The starting design is a 65-residue helical minibinder that rests its second and third helices against a GIY-YIG nuclease family protein from Chloroflexota. All structures and binding outcomes described here are computed predictions, and none comes from an experiment.

Target: MPNFTPVHLGKWEPLFTDLVNGEGSELTEEGTWMLGDKPGLVCVFEDSEALYVEASTNIAKTLQCYIKGGAECDFRTLVGVIEMGASLKNAASRAKSGPLAQRISRRVEKFRYRVVPAPAKSLSQLADAFNVVADTRYAGPSAMANRALDALPQ

Starting design: MTIKEELKKLLKEYPPKNGIDAKQTDAILDFYFPDEEIDEEDIPMFEYIMKMIIETIEEIRKRNQ

Here is the predicted structure of the unmutated complex.
């Protein structure tokens, strides 16, 4: 992505800046225990690259899903597809347990995260906007174009 | 009015160029913008976001020819 300023996010620019800047936290279950049952946005990083922004009704539970796995954890499915080369079907069905899930967990251990609490209304629309602005590896426009638009339902 | 309806109107006036047809435009809208209402104050932000998506995809398709 060319450099562009997040000024076009309007009132949401400070939230974006808080979410994507900084060193972040290690993705550990103990660290999530301090977060409480808050809605908000989660951003996952590798080094300085934003991988994924997700809207969450419960930030702690979303991060625990990233770490431990779960049926509702689209992030682990994306890790399986993008980082491990699995088909979407295999990644979706095998992200919870077994050899692929173990490989996903080892990969995820290298990631860091940041969170910003925010009211629940419109969070998924904001997460989508933030994935675009940061051109995240998993859900940004570059990823969309490279995974071929023809693969999406019509 | 939903964000999809607003963005569809925008794209009729300013259609994408180079390698993005109407089917692909609908897929982008469905992927990034679920069928939800938005606050009117956020409409300019989402119009900018859609422009960014289109321009990014056009640029990548041009490189990969």
């Amino acid at each position: 992505m060319p450099n562009f300023t997040p000024v076009h996010l309007g009132k949401w620019e400070p939230l974006f800046t808080d979410l994507v800047n900084g060193e972040g936290s290690e993705l550990t279950e103990e660290g999530t225990w301090m977060l409480g049952d808050k809605p908000g946005l989660v951003c996952v990083f590798e080094d300085s690259e934003a991988l994924y922004v997700e809207a969450s009704t419960n930030i702690a539970k979303t991060l625990q899903c990233y770490i431990k796995g779960g049926a509702e954890c689209d992030f682990r499915t994306l890790v399986g597809v993008i980082e491990m080369g699995a088909s979407l079907k295999n990644a979706a069905s095998r992200a919870k347990s077994g050899p692929l899930a173990q490989r996903i967990s080892r990969r995820v251990e290298k990631f860091r995260y940041r969170v910003v609490p925010a009211p629940a209304k419109s969070l998924s629309q904001l997460a989508d906007a933030f994935n675009v602005v940061a051109d995240t590896r998993y859900a940004g426009p570059s990823a969309m174009a490279n995974r071929a638009l023809d693969a999406l339902p019509q | 009015m939903t964000i999809k309806e607003e963005l569809k109107k925008l794209l009729k006036e300013y259609p994408p160029k180079n390698g993005i047809d109407a089917k692909q435009t609908d897929a982008i809208l469905d992927f990034y913008f679920p069928d939800e209402e938005i606050d009117e104050e956020d409409i300019p932000m989402f119009e900018y976001i859609m422009k960014m998506i289109i321009e990014t995809i056009e640029e990548i398709r041009k490189r990969n020819q």

Helix 3 of the binder lays M45, Y48, I49, M52 and I53 across a largely nonpolar target surface that includes F4, L9, W12, A129 and V132. At one end, binder E41 and D42 make polar contacts with target K11 and W12. From helix 2, binder F31 and Y32 lean on target M144. Each trial mutates the parent, meaning the best design so far.

## Trial 1: F33E+M52E

Binder F33, in a loop, grazes target D128, while M52 in helix 3 lies against target F4 and V133. Changing both to glutamate is predicted to destabilize the complex severely, and no reliable pose emerges. Burying a charge at position 52 is a plausible cause, though the two effects cannot be separated.

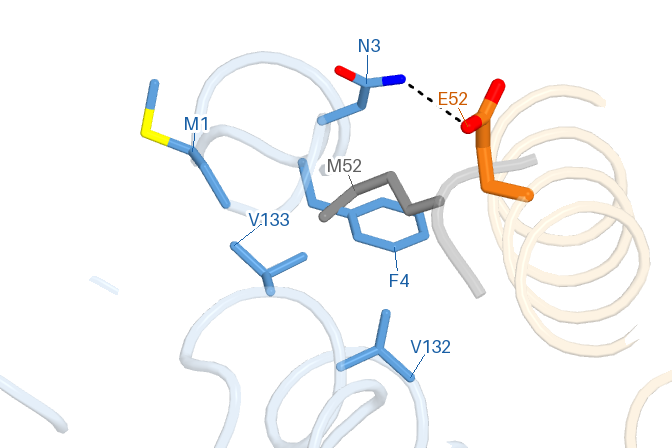
M52E near target F4, V132 and V133, with the old side chain gray, the new one orange and target residues blue. Each close-up shows one of several predicted models, with close polar atoms joined by dashes; the text counts only contacts that most of the models share.

## Trial 2: Q24S+Y32T

In helix 2, Q24 only brushes target L149, whereas Y32 contacts target V132 and M144 and hydrogen-bonds to the backbone of A139 and G140. The predicted effect is strongly negative. The binder finds no convincing placement, perhaps because threonine cannot fill the space left by an aromatic ring.

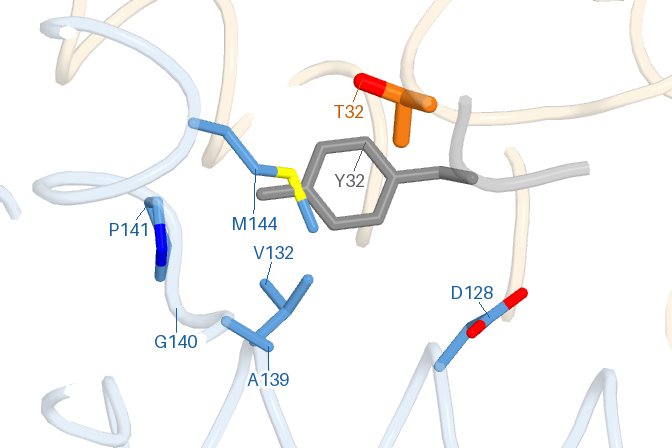
Y32T beside target V132, A139, G140 and M144.

## Trial 3: Y48A+I49M

Midway along helix 3, Y48 rests on target F4 and H8, and I49 on target A129 and V132. The pair of mutations is predicted to stabilize the complex, and the variant becomes the parent.

A48 keeps the same partners, while M49 also reaches target F4 and D128. The pose shifts: binder I28 meets target A148 and L152, F31 moves from target M144 to R147, and Y32 leaves target V132 and A139. A smaller side chain beside a longer, flexible one may let the helix settle better, but neither can be credited alone.

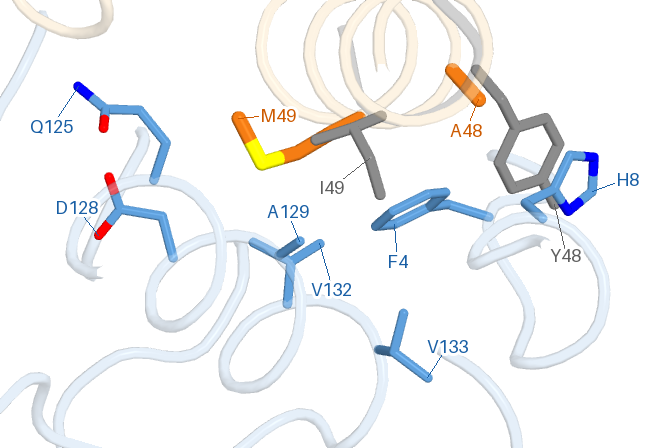
Y48A+I49M among target F4, H8, D128, A129 and V132.

## Trial 4: Y32T+F46Y

Binder Y32 now lies against target M144 and A148, hydrogen-bonding to the M144 backbone and, through its own backbone, to target Q125. F46 in helix 3 also touches that glutamine. Predicted binding is sharply reduced, with no dependable pose. Both variants carrying T32 fare this way, which casts suspicion on the loss of the ring.

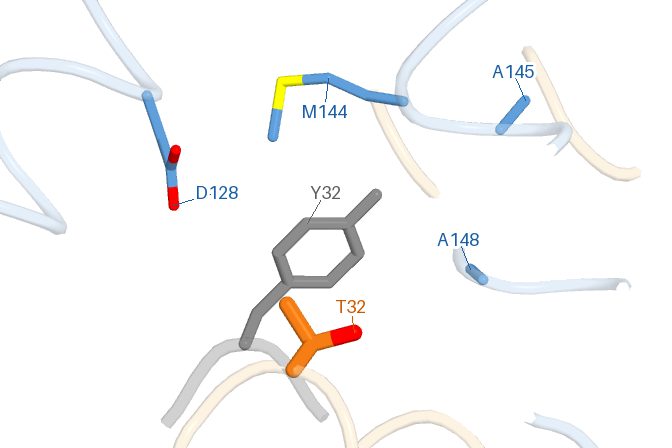
Y32T laid onto the parent's pose, near target M144 and A148.

## Trial 5: Y32F

This mutation removes only the hydroxyl of binder Y32, the group bonded to the backbone of target M144. Predicted affinity rises, and F32 is carried forward. The ring still contacts target M144 and A148, although binder I28 slips off A148. The site seems to value the ring, while the hydroxyl's bond may not repay the cost of shedding water.

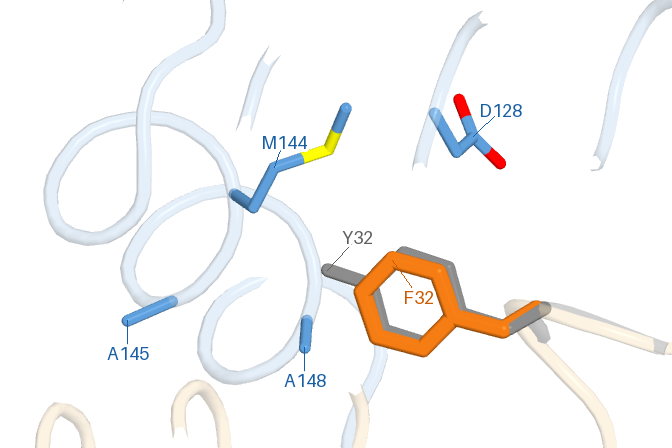
Y32F against target M144 and A148.

## Trial 6: D42H+E55I

Early in helix 3, D42 hydrogen-bonds to target W12; farther along, E55 touches target M1 and P2. The mutations are predicted to be highly damaging, leaving no well-defined complex. Histidine may be a poor substitute for the compact carboxylate acceptor, though E55I could also contribute.

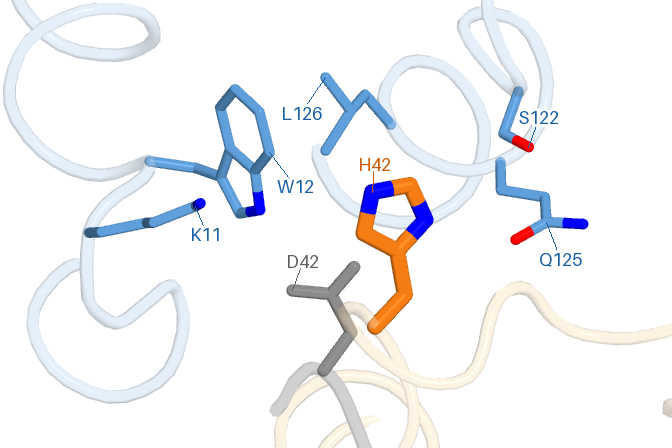
D42H near target K11, W12 and Q125.

## Trial 7: I53M+I60N

These helix 3 isoleucines contact target V132 and L149, respectively. Predicted affinity falls steeply, and the binder cannot be placed with confidence. Trading branched, nonpolar side chains for a flexible one and a polar one probably loosens the packing.

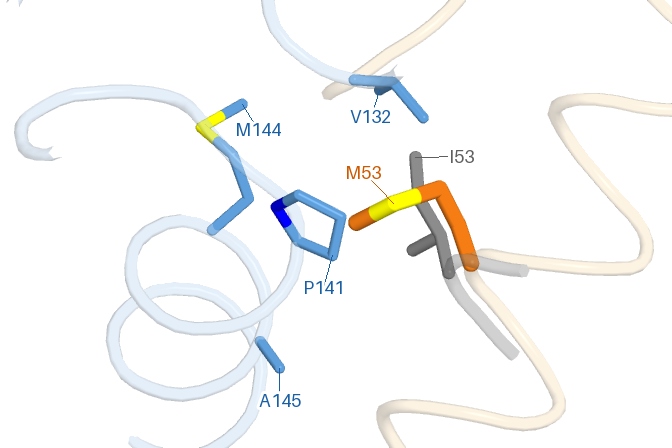
I53M among target V132, P141, M144 and A145.

## Trial 8: F31L

Binder F31, in helix 2, covers target R147, A148 and A151. Leucine is predicted to be tolerated, with no clear gain, so the parent stays. L31 retains target R147 and A148, while binder I28 replaces F32 against A148. A smaller nonpolar side chain apparently suffices here.

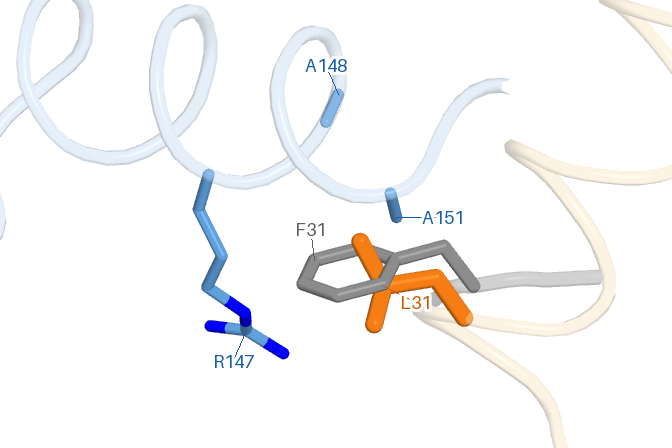
F31L beside target R147, A148 and A151.

## Trial 9: K51I

K51 in helix 3 leans on target P2. With isoleucine, predicted binding is essentially unchanged, and the parent is kept. I51 makes no persistent contact, suggesting that the lysine's contact is worth little.

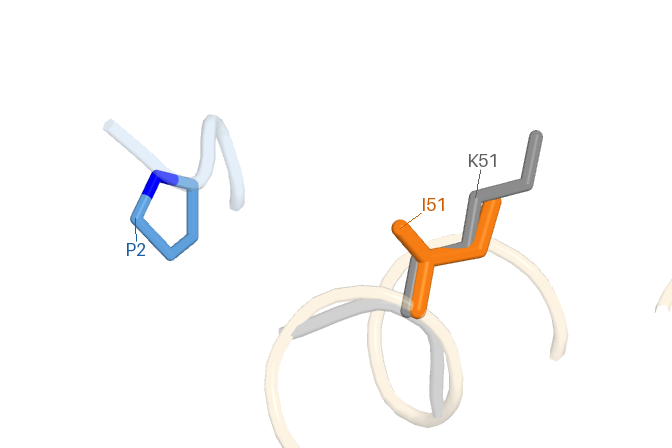
K51I near target P2.

## Trial 10: E37D+E41I

The backbone of binder loop residue E37 hydrogen-bonds to target S122, and E41 forms a salt bridge with target K11. This combination is predicted to destabilize the complex greatly. No trustworthy pose remains. Loss of the charge pair is the likelier cause, since aspartate preserves the charge at position 37.

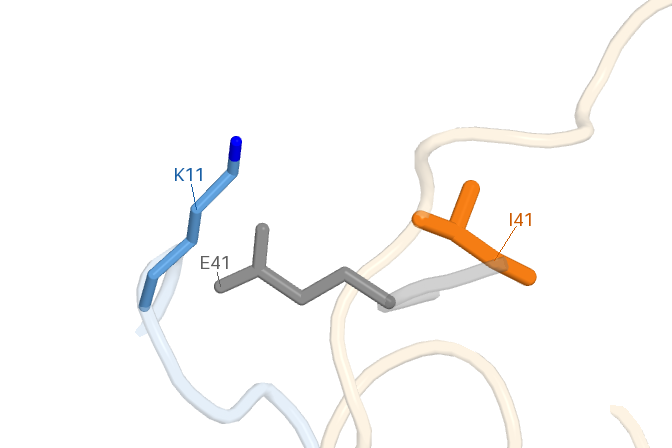
E41I superimposed on the parent's pose, beside target K11.

## Trial 11: I3S+Q24E

I3 in helix 1 has no lasting contact with the target, while Q24 rests on target L152. The change is predicted to be advantageous, and both mutations enter the parent. S3 stays out of contact and E24 only skims target L152. Binder I28 regains target A148, and E37 loses its bond to target S122. These small shifts do not clearly explain the gain.

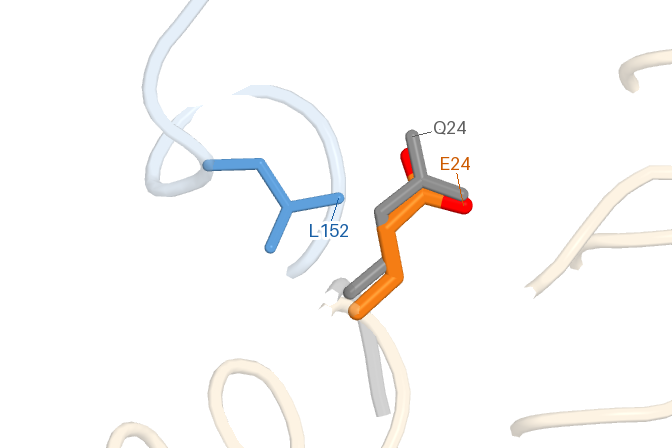
Q24E next to target L152.

## Trial 12: F31Y+E59D

Binder F31 sits on target R147, A148 and A151, and E59 in helix 3 scarcely reaches target M1. The predicted effect is neutral, so neither mutation is kept. Y31 preserves the packing and adds a hydrogen bond to target R147, while D59 has no stable contact. Competition from water may leave the new bond with little net value.

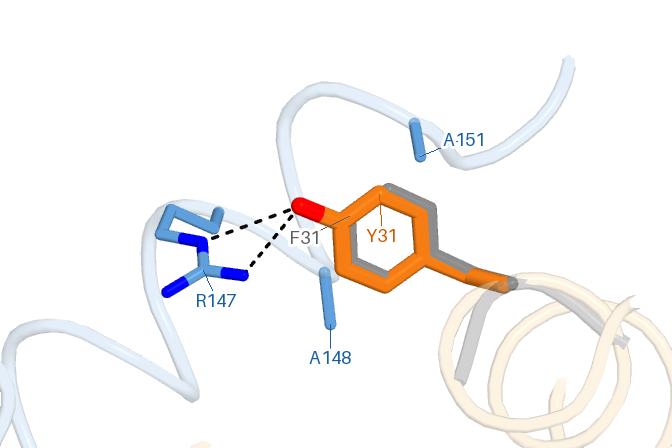
F31Y alongside target R147, A148 and A151.

## Trial 13: F31L

Leucine again replaces the ring lying on target R147, A148 and A151, now in a parent carrying S3 and E24. Predicted affinity holds about level, and the parent stands. L31 keeps those partners, binder F32 trades target A148 for R147, and binder E24 and R61 settle against target L152 and L149, respectively. Position 31 again appears permissive.

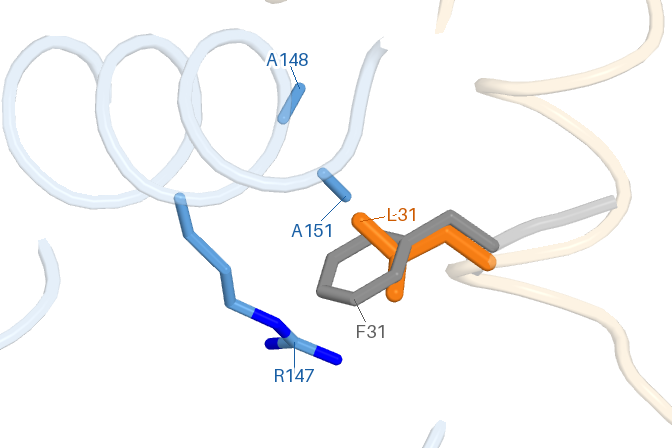
F31L with target R147, A148 and A151.

## Trial 14: M45R+M49I

Binder M45 nestles among target F4, H8, L9, W12, L126 and A129, while M49 contacts target F4, D128, A129 and V132. Predicted binding is greatly reduced, and no credible pose is found. Because the starting design accommodates I49, the stronger suspect is arginine's charge in a mostly nonpolar pocket.

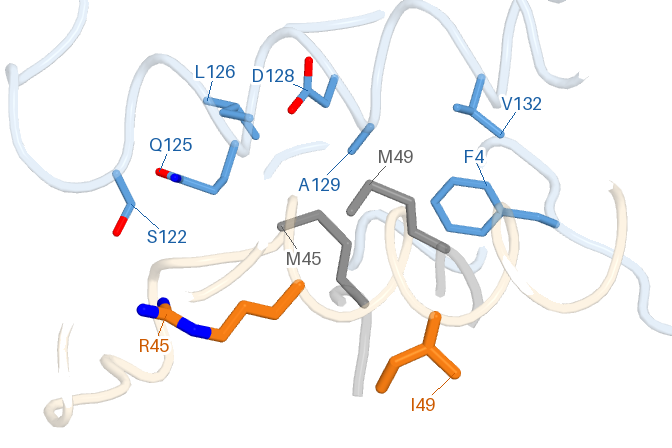
M45R+M49I laid onto the parent's pose, near target F4, L126, A129 and V132.

## Trial 15: M52A

Binder M52 spans target F4 and V132. Shortening it to alanine is predicted to be very damaging. A52 hardly reaches either partner, and a new hydrogen bond from binder E36 to target Q125 does not compensate. This single mutation points to a need for nonpolar bulk, consistent with the earlier glutamate variant.

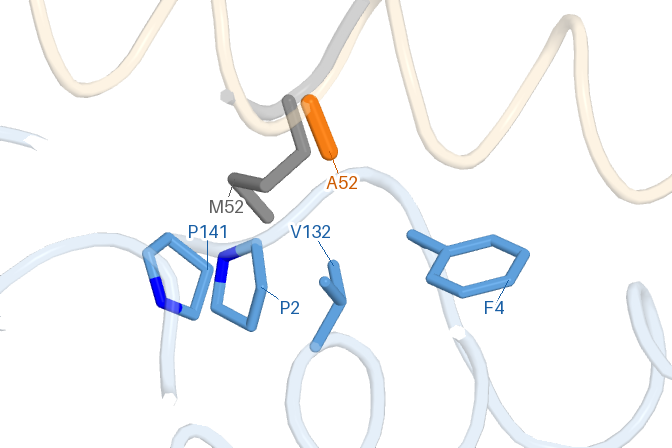
M52A near target F4 and V132.

## Trial 16: E24I+T56M

Binder E24 lightly touches target L152, and T56 in helix 3 fits against target P141 and A145. The predicted effect is negative and large. I24 remains marginal, while M56 contacts target S142 and A145. Binder I28 loses target A148, and I53 loses target V132, so the longer methionine may be wedging the surfaces apart.

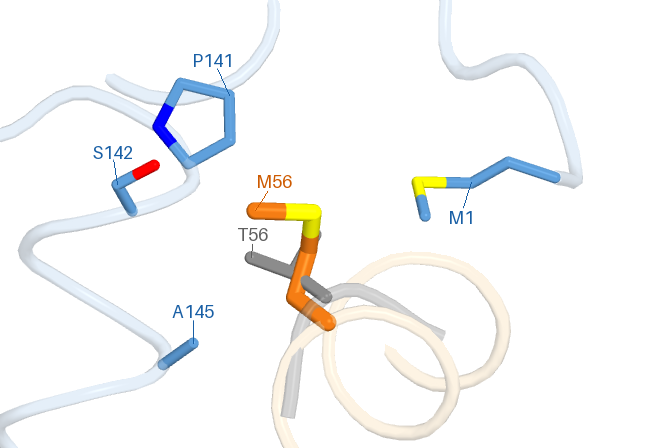
T56M beside target P141, S142 and A145.

## Trial 17: E41R+D42Y

Binder E41 pairs with target K11, and D42 accepts a hydrogen bond from target W12. When both acids are replaced, predicted affinity falls. R41 puts a like charge near target K11, and Y42 lies against K11 and W12 without the hydrogen bond. Binder D39 also loses its salt bridge to target K121. Poorer charge complementarity probably outweighs the added packing.

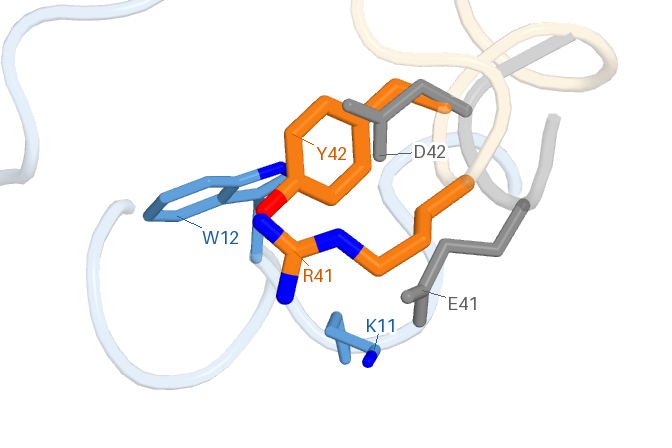
E41R+D42Y facing target K11 and W12.

## Trial 18: I28Q

I28 in helix 2 contacts target A148 and L152. Glutamine is predicted to destabilize the complex severely, and the pose becomes uncertain. A polar amide presumably suits this aliphatic patch poorly.

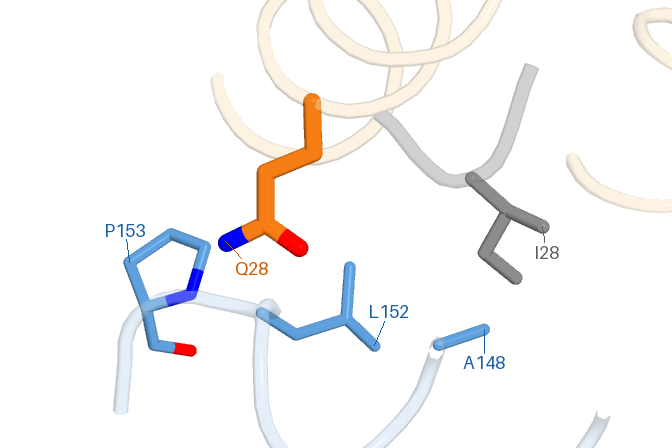
I28Q overlaid on the parent's pose, near target A148 and L152.

## What the target wants

The best design comes from trial 11 and carries I3S+Q24E+Y32F+Y48A+I49M. Its predicted binding is greatly improved over the start, and its interface is modelled with confidence.

Final design: MTSKEELKKLLKEYPPKNGIDAKETDAILDFFFPDEEIDEEDIPMFEAMMKMIIETIEEIRKRNQ

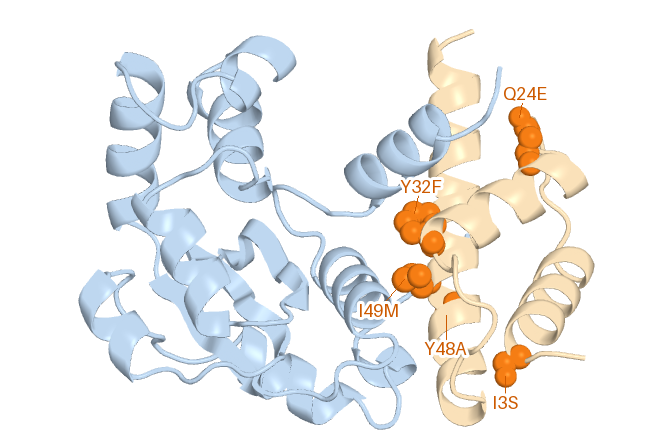
The final complex, with the target pale blue, the binder pale orange and side chains that differ from the start as orange spheres.

The predictions favor a nonpolar face on helix 3, with binder M45, M49, M52 and I53 covering the target surface around F4, W12, A129 and V132. Alanine at 48 is favored together with methionine at 49, and a compact residue appears preferable at 56. On helix 2, they favor aliphatic I28 against target A148 and L152, and phenylalanine at 32 against target M144 and A148. At the rim, acidic binder D39, E41 and D42 complement target K121, K11 and W12, although the evidence comes from paired mutations.

Binder position 31 accepts phenylalanine, leucine or tyrosine, and position 51 accepts lysine or isoleucine. The predictions argue against charged or polar side chains on the nonpolar contacts, small residues at 32 or 52, and a positive charge facing target K11.